# Editing a minibinder against a bleomycin resistance protein

The target was a bleomycin resistance protein from the Bacteroidota/Chlorobiota group.

Target sequence: MSQIKFKGIPTFRIFNYNEAVEFYINFLGFTIDWEHRFAPSEPVYMQISRNELTLHLSENKRFQTGVIIFIDTKGIEEFHNELVERNTAKSIPEVSETDWQTLQMEIEDPFGNLLRFNETI

Starting binder sequence: SAAEYEVRLRDSPAALESYLGFFFGVSPEDAKRAWPIYRAVAAGEPITDEQRRFSDRKAIKILSLAEFLRRNVRPLN

Predicted structure:
């Protein structure tokens, strides 16, 4: 008996390729899987991933910023420590306990998108 | 006319599969079979008769996509 399967890949609007690479690859530790431009001066569309998390980043003005994604996380304090170790110039949000018995760290990218990392205690 | 496409692609079967699926609608199954063809074309090596027949049976010619990537892709690492 076949089952319906879904895998969602969010698309974030970005405004600057170099800033996106600095934030997502150099800071958050994502890997670029591919990039595509229809010509060198055209907007990039790209896939990045880290472990189970896959995102698309788009410079196309048809997309809005302000996307929030909830990221079910294991090892959130280890991840936070990694970010602290990797970055000396940025203010890194603390991991805090929510009213729902979870640990949470919310990180805003340079473009107004929000990554909400959350781990059940 | 023909734009000068710019593609950067991580050298892995998973990256090729996701790229071909997203931009060209190639099924995951076909993309897995496309990987060795892509590698051979990128290296300038011959493909087998079986691989050529596989490509010829597809509405989107896998050999044409592999050649497109050879011309336009720059490796990420």
């Amino acid at each position: 008996m076949s089952q319906i399967k879904f895998k969602g890949i969010p698309t974030f609007r970005i405004f600057n390729y170099n800033e996106a690479v600095e934030f997502y690859i150099n800071f958050l530790g994502f890997t670029i899987d591919w990039e595509h431009r229809f010509a060198p001066s055209e907007p990039v569309y790209m896939q990045i991933s880290r472990n189970e998390l896959t995102l698309h980043l788009s410079e196309n003005k048809r997309f809005q910023t302000g996307v929030i994604i909830f990221i079910d996380t294991k090892g959130i304090e280890e991840f936070h420590n990694e970010l602290v170790e990797r970055n000396t110039a940025k203010s890194i949000p603390e991991v805090s306990e929510t009213d729902w018995q979870t640990l949470q760290m919310e990180i805003e990218d340079p473009f107004g998108n929000l990554l909400r990392f959350n781990e059940t205690i | 006319s023909a734009a000068e496409y710019e593609v950067r692609l991580r050298d892995s079967p998973a990256a090729l599969e996701s790229y071909l699926g997203f931009f060209f609608g190639v099924s995951p199954e076909d993309a897995k079979r496309a990987w060795p063809i892509y590698r051979a074309v990128a290296a300038g090596e011959p493909i087998t008769d079986e691989q050529r027949r596989f490509s010829d049976r597809k509405a989107i010619k896998i050999l044409s996509l592999a050649e497109f990537l050879r011309r336009n892709v720059r490796p990420l690492n």

Every structure and every effect on binding described here came from computation, not experiment.

## The face around the target's Trp34

We began with Leu9→Lys and Tyr19→Gln together, and what we got was a large decline in predicted binding. Leu9, on the binder's strand, had rested against the target's Trp34. Tyr19, on its first helix, had touched Trp34 and hydrogen-bonded to the target's His36. The variant could not be placed reliably on the target. Losing nonpolar surface beside those rings was a plausible cause, though neither edit could be blamed individually.

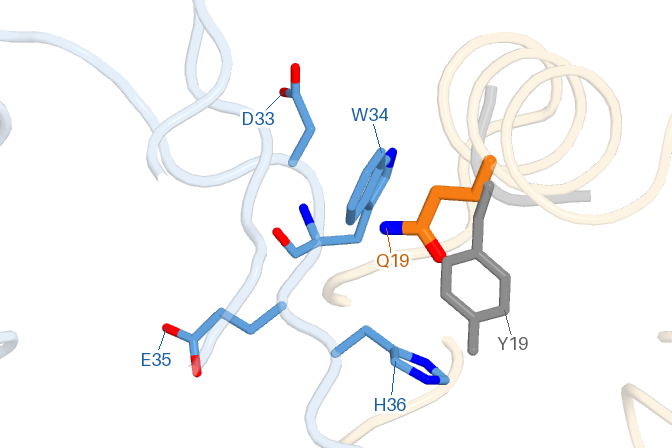
Tyr19→Gln laid onto the earlier pose near target Trp34 and His36, with the old side chain gray, the new one orange and target residues blue. Each close-up shows one of several predicted models, with close polar atoms joined by dashes; the description keeps to bonds found in a majority of the models.

The binder with Ser18→Asn was predicted to fall far short of the current lead, still the starting design. From the first helix, Ser18 had made hydrogen bonds to the target's Trp34 and Gln47. Asparagine can form such bonds too, yet no dependable pose emerged, suggesting that the site needed serine's small size and short reach.

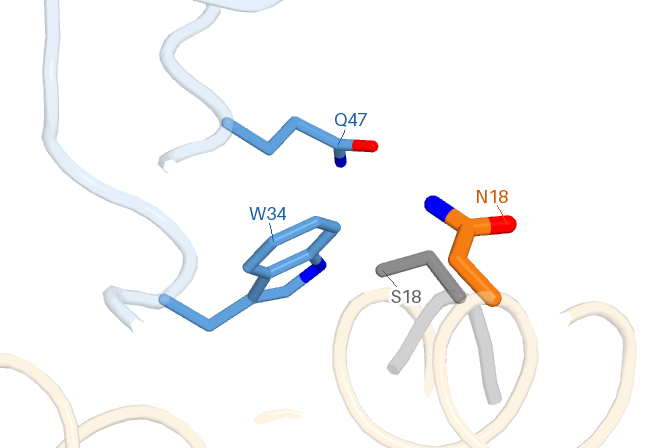
Ser18→Asn laid onto the earlier pose, with target Trp34 and Gln47.

In this model, Val7→Glu with Phe23→Leu appeared to leave the binder much worse at binding. Val7, on the strand, had only grazed the target's Glu35 and His36, while the helix residue Phe23 lay against Trp34 and His36. The binding arrangement became uncertain. Either a new negative charge near Glu35 or the loss of a flat aromatic ring could have been responsible.

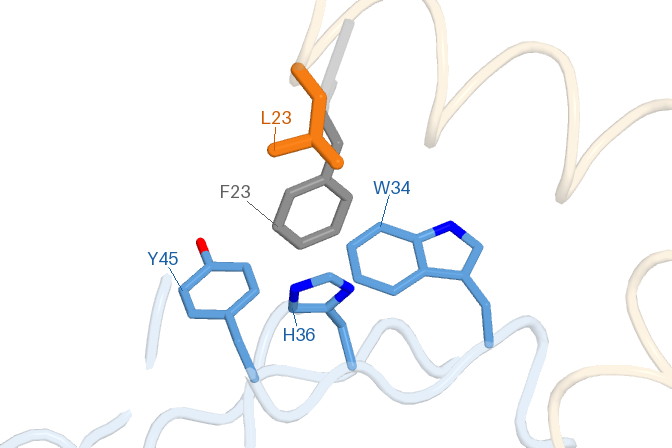
Phe23→Leu laid onto the earlier pose, with target Trp34, His36 and Tyr45.

## The paired strands and their neighbours

The Arg8→Asn variant was expected to bind far less tightly than the current lead. Arg8 had paired its backbone with the target's Glu35, while its side chain made a salt bridge to that residue, and it also hydrogen-bonded to the target's Tyr17. The variant had no trustworthy pose. Asparagine is shorter, uncharged and less suited to a strand, so it may have disturbed both kinds of interaction.

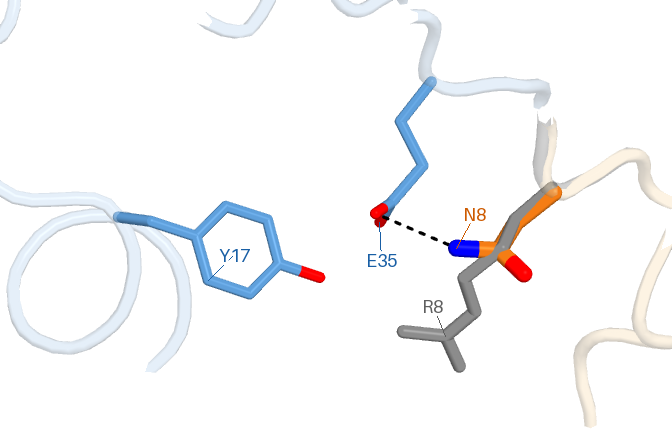
Arg8→Asn, with target Tyr17 and Glu35.

Glu6→Lys with Arg10→Met fell in the strongly affinity-reducing class, by prediction. Glu6, on the binder's strand, had made a backbone hydrogen bond and a salt bridge with the target's Arg37. Arg10, in the loop just beyond, had done the same with Asp33 and also touched Thr31. Both complementary charges were removed at once and no convincing complex was found, so their separate importance remained open.

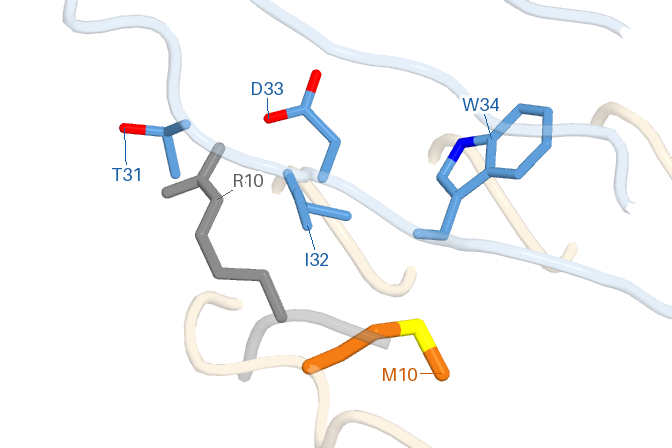
Arg10→Met, with target Thr31, Ile32, Asp33 and Trp34.

Introducing Phe23→Pro brought a steep drop in modelled binding. The ring that had leaned on the target's Trp34 and His36 was gone, and the binder found no clear position. Proline also lacks the backbone NH used in helical hydrogen bonding, so it may have distorted the helix as well.

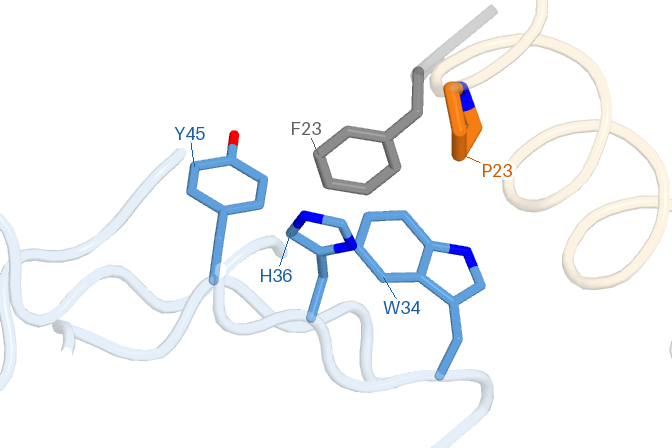
Phe23→Pro laid onto the earlier pose, with target Trp34, His36 and Tyr45.

The binder with Leu76→Lys underperformed the current lead by a wide margin in the prediction. Leu76, in the binder's C-terminal tail, had sat against the target's Ile32, and with lysine there the pose was unresolved. A charged side chain was probably a poor partner for that hydrophobic spot.

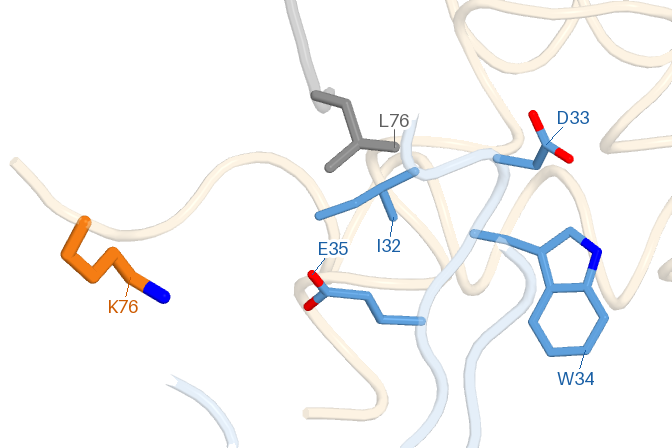
Leu76→Lys laid onto the earlier pose, with target Ile32, Asp33, Trp34 and Glu35.

In the model, Glu6→Asn with Ser18→Trp left the binder far poorer at binding. The first edit removed the charge that had paired with the target's Arg37. The second put the bulkiest side chain where serine had bonded to Trp34 and Gln47. No reliable complex resulted. Given the earlier Ser18→Asn result, crowding at 18 could have sufficed, leaving the effect of Asn6 unknown.

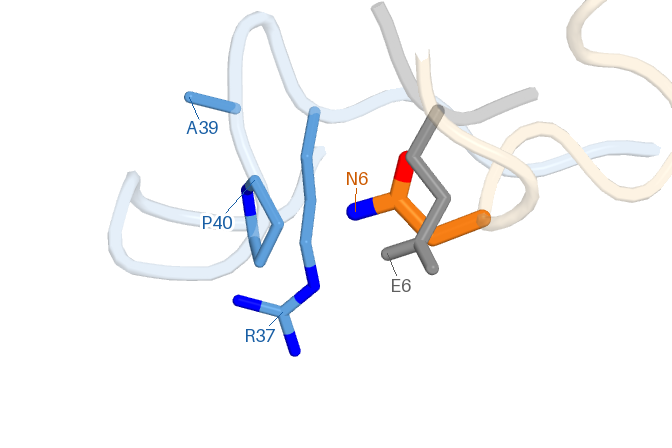
Glu6→Asn, with target Arg37, Ala39 and Pro40.

The Ser18→Gln variant was likewise predicted to hold the target much less tightly than the current lead. Glutamine offered polar groups to the target's Trp34 and Gln47, but on a longer arm, and the binder again lacked a credible pose. Every replacement tried here had been larger than serine, which pointed to limited room.

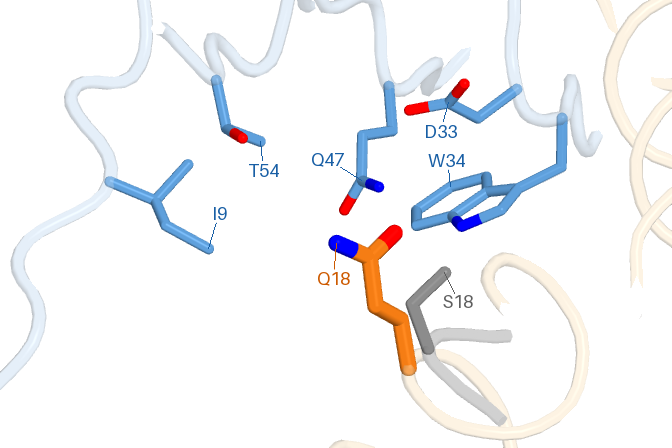
Ser18→Gln laid onto the earlier pose, with target Ile9, Asp33, Trp34, Gln47 and Thr54.

Ala3→Ile with Glu6→Lys came out as affinity-enhancing in the calculation, and both edits were carried forward in the new lead. Position 3, in the binder's N-terminal loop, had no persistent target contact before or after. Lys6 kept the backbone hydrogen bond to the target's Arg37 but lost glutamate's salt bridge and packing, while the binder's Tyr5 lost contact with the target's Phe38.

Those losses did not explain the gain, and neither edit could take sole credit. They did show that the salt bridge at 6 was dispensable here, which shifted suspicion toward Arg10→Met in the earlier pair without proving the case.

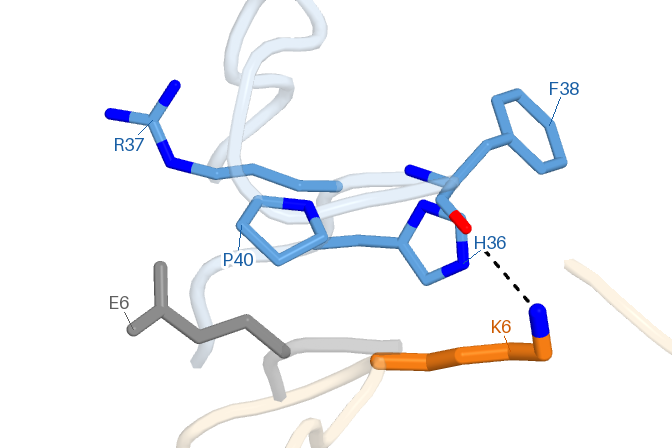
Glu6→Lys, with target His36, Arg37, Phe38 and Pro40.

## Side chains facing Trp34

With Leu9→Ala introduced into this new lead, what we got was a sharp decline in predicted binding. Leucine had reached from the strand to the target's Trp34, and trimming it to a methyl group left the pose in doubt. Its bulk may have mattered for that contact, for supporting the binder's own fold, or for both.

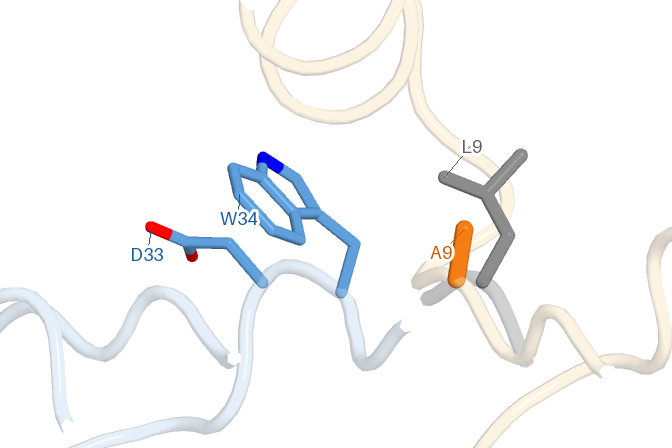
Leu9→Ala, with target Asp33 and Trp34.

The binder with Phe22→Arg was computed to trail the current lead badly. From the first helix, Phe22 had nestled among the target's Trp34, Tyr45 and His56. Arginine can stack on aromatic rings, but here it yielded no well-defined complex. Its flexible, charged side chain was presumably costly to bury in a site that suited a rigid, nonpolar ring.

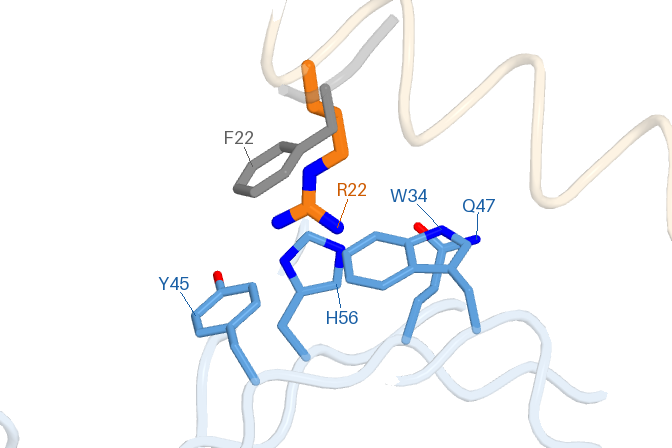
Phe22→Arg laid onto the earlier pose, with target Trp34, Tyr45, Gln47 and His56.

In this model, Phe23→Asn appeared to make the binder much weaker. A small polar amide replaced the ring against the target's Trp34 and His36, and the binder could not be positioned with any certainty. Together with the proline variant and the pair containing leucine, this suggested a need for a broad aromatic surface at 23.

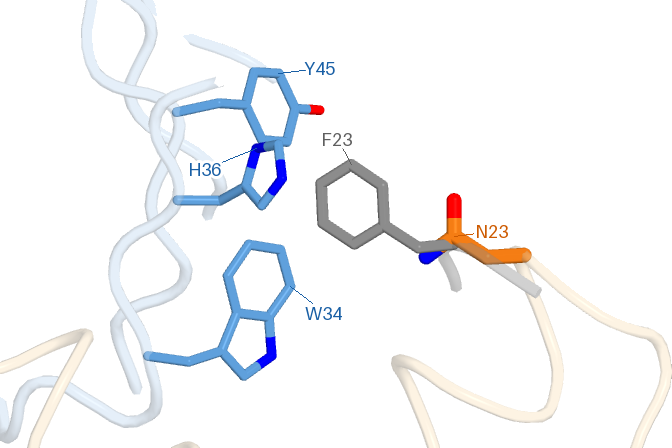
Phe23→Asn laid onto the earlier pose, with target Trp34, His36 and Tyr45.

The variant combining Leu9→Asn and Ser18→Asn was expected to bind far more loosely than the current lead. It altered both the strand's nonpolar contact with the target's Trp34 and the helix's hydrogen bonds to Trp34 and Gln47, and no reliable pose survived. Asn18 had already been damaging alone, so this said little about Asn9.

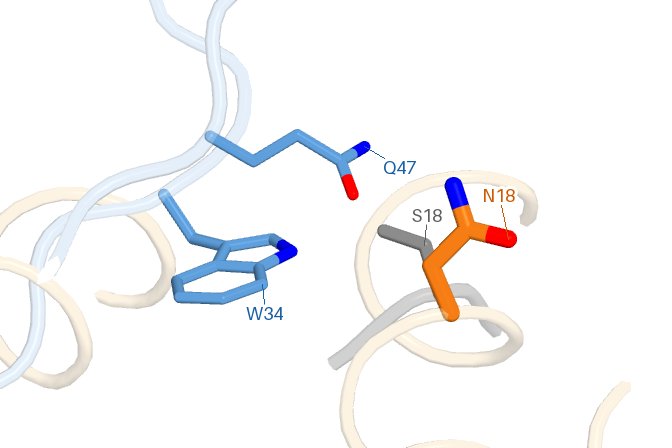
Ser18→Asn laid onto the earlier pose, with target Trp34 and Gln47.

## The binder's loops and strand

Ser12→Thr was predicted to enhance affinity, and it joined Ile3 and Lys6 in the current lead. Neither serine nor threonine made lasting target contact from this loop between the binder's strand and first helix. Elsewhere, Lys6 gained packing against the target's Arg37, and Arg10 lost its salt bridge to Asp33. The extra methyl group may have adjusted the loop, but the contacts offered no clear explanation.

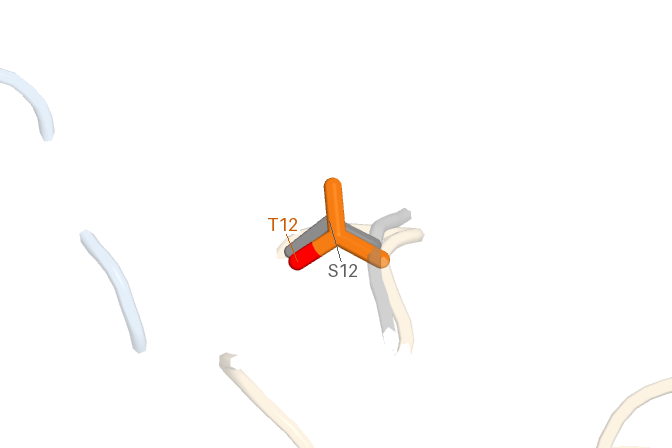
Ser12→Thr, with no target residue close enough to be drawn.

Introducing Lys6→Asp gave an improvement in modelled binding, and Asp6 was kept. Lysine had by then been lying against the target's Arg37 and Pro40. Aspartate retained the Pro40 contact and the backbone hydrogen bond to Arg37 but gave up the packing on Arg37, and the binder's Leu9 lost its contact with Trp34.

A negative charge near Arg37 may have helped, although no salt bridge appeared and the earlier move from glutamate to lysine had been part of a gain. What glutamate, lysine and aspartate shared was the backbone bond.

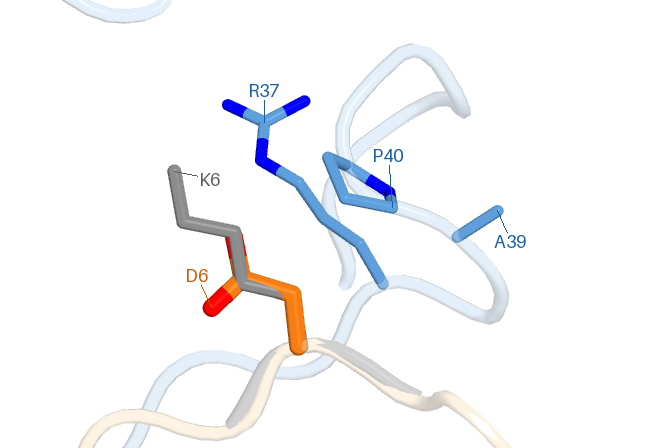
Lys6→Asp, with target Arg37, Ala39 and Pro40.

The binder with Ser1→Gly roughly matched the current lead in predicted binding, and the edit was not kept. Neither residue engaged the target consistently, as one might expect at a loose chain end.

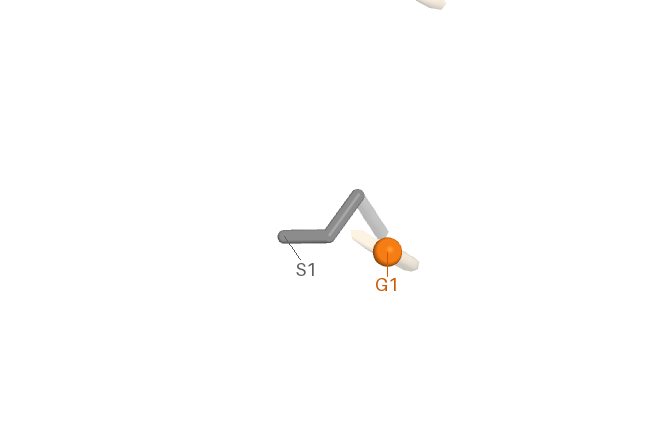
Ser1→Gly, with no target residue close enough to be drawn.

In this model, Ala59→Lys appeared to leave the binder far worse at binding, so the current lead stood. This loop position had no stable target contact with either side chain. The binder's Arg8 regained its hydrogen bond to the target's Tyr17 and its salt bridge to Glu35, both absent from the lead, and Leu9 touched Trp34 again, while Leu76 lost a contact with Glu35. These changes did not account for so large a fall, and an effect on the binder's fold was only a guess.

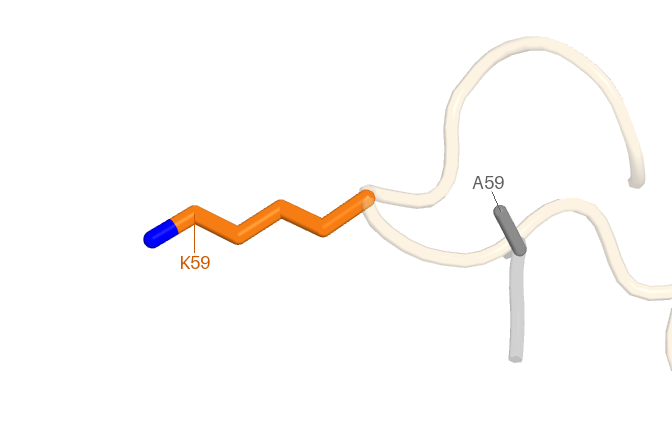
Ala59→Lys, with the old binder laid onto the new pose and no target residue close enough to be drawn.

## What the target wanted from a binder

The best design overall carried Ala3→Ile, Glu6→Asp and Ser12→Thr. It had a confidently modelled interface and was predicted to bind far better than the start.

Final binder sequence: SAIEYDVRLRDTPAALESYLGFFFGVSPEDAKRAWPIYRAVAAGEPITDEQRRFSDRKAIKILSLAEFLRRNVRPLN

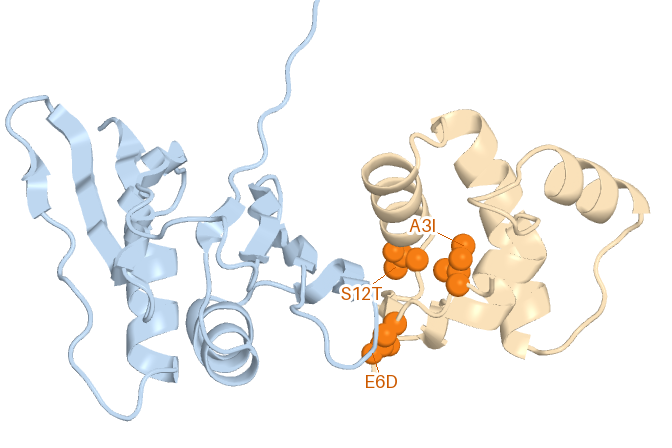
The whole final complex, with the target pale blue, the binder pale orange and the side chains that differ from the start as orange spheres.

The predictions favored a binder that paired its backbone with the target's strand, with positions 6, 8 and 10 bonding to Arg37, Glu35 and Asp33. Aspartate did best at 6, where lysine was also compatible. Arginine remained the supported choice at 8 and, less conclusively, at 10, even though the final design had none of the original salt bridges.

On the helix, they favored aromatic rings: Phe22 against the target's Trp34, Tyr45 and His56, and Phe23 and Tyr19 against Trp34 and His36, although Tyr19 was never changed alone. Position 18 called for a small serine, able to hydrogen-bond to Trp34 and Gln47. The hydrophobic Leu76 suited the target's Ile32, and leucine was preferred at 9, perhaps for structural support, since its Trp34 contact was gone by the end. The binder's Tyr5, against His36 and Phe38, and Ala15, against Asp33, went untested.

The predictions argued against enlarging Ser18, shrinking Leu9, shortening Arg8, replacing the rings at 22 and 23, or putting lysine at 59 or 76. They also favored attention to positions away from the target: Thr12 helped and Lys59 hurt without any lasting contact of their own, and added contacts were no guarantee of better predicted binding.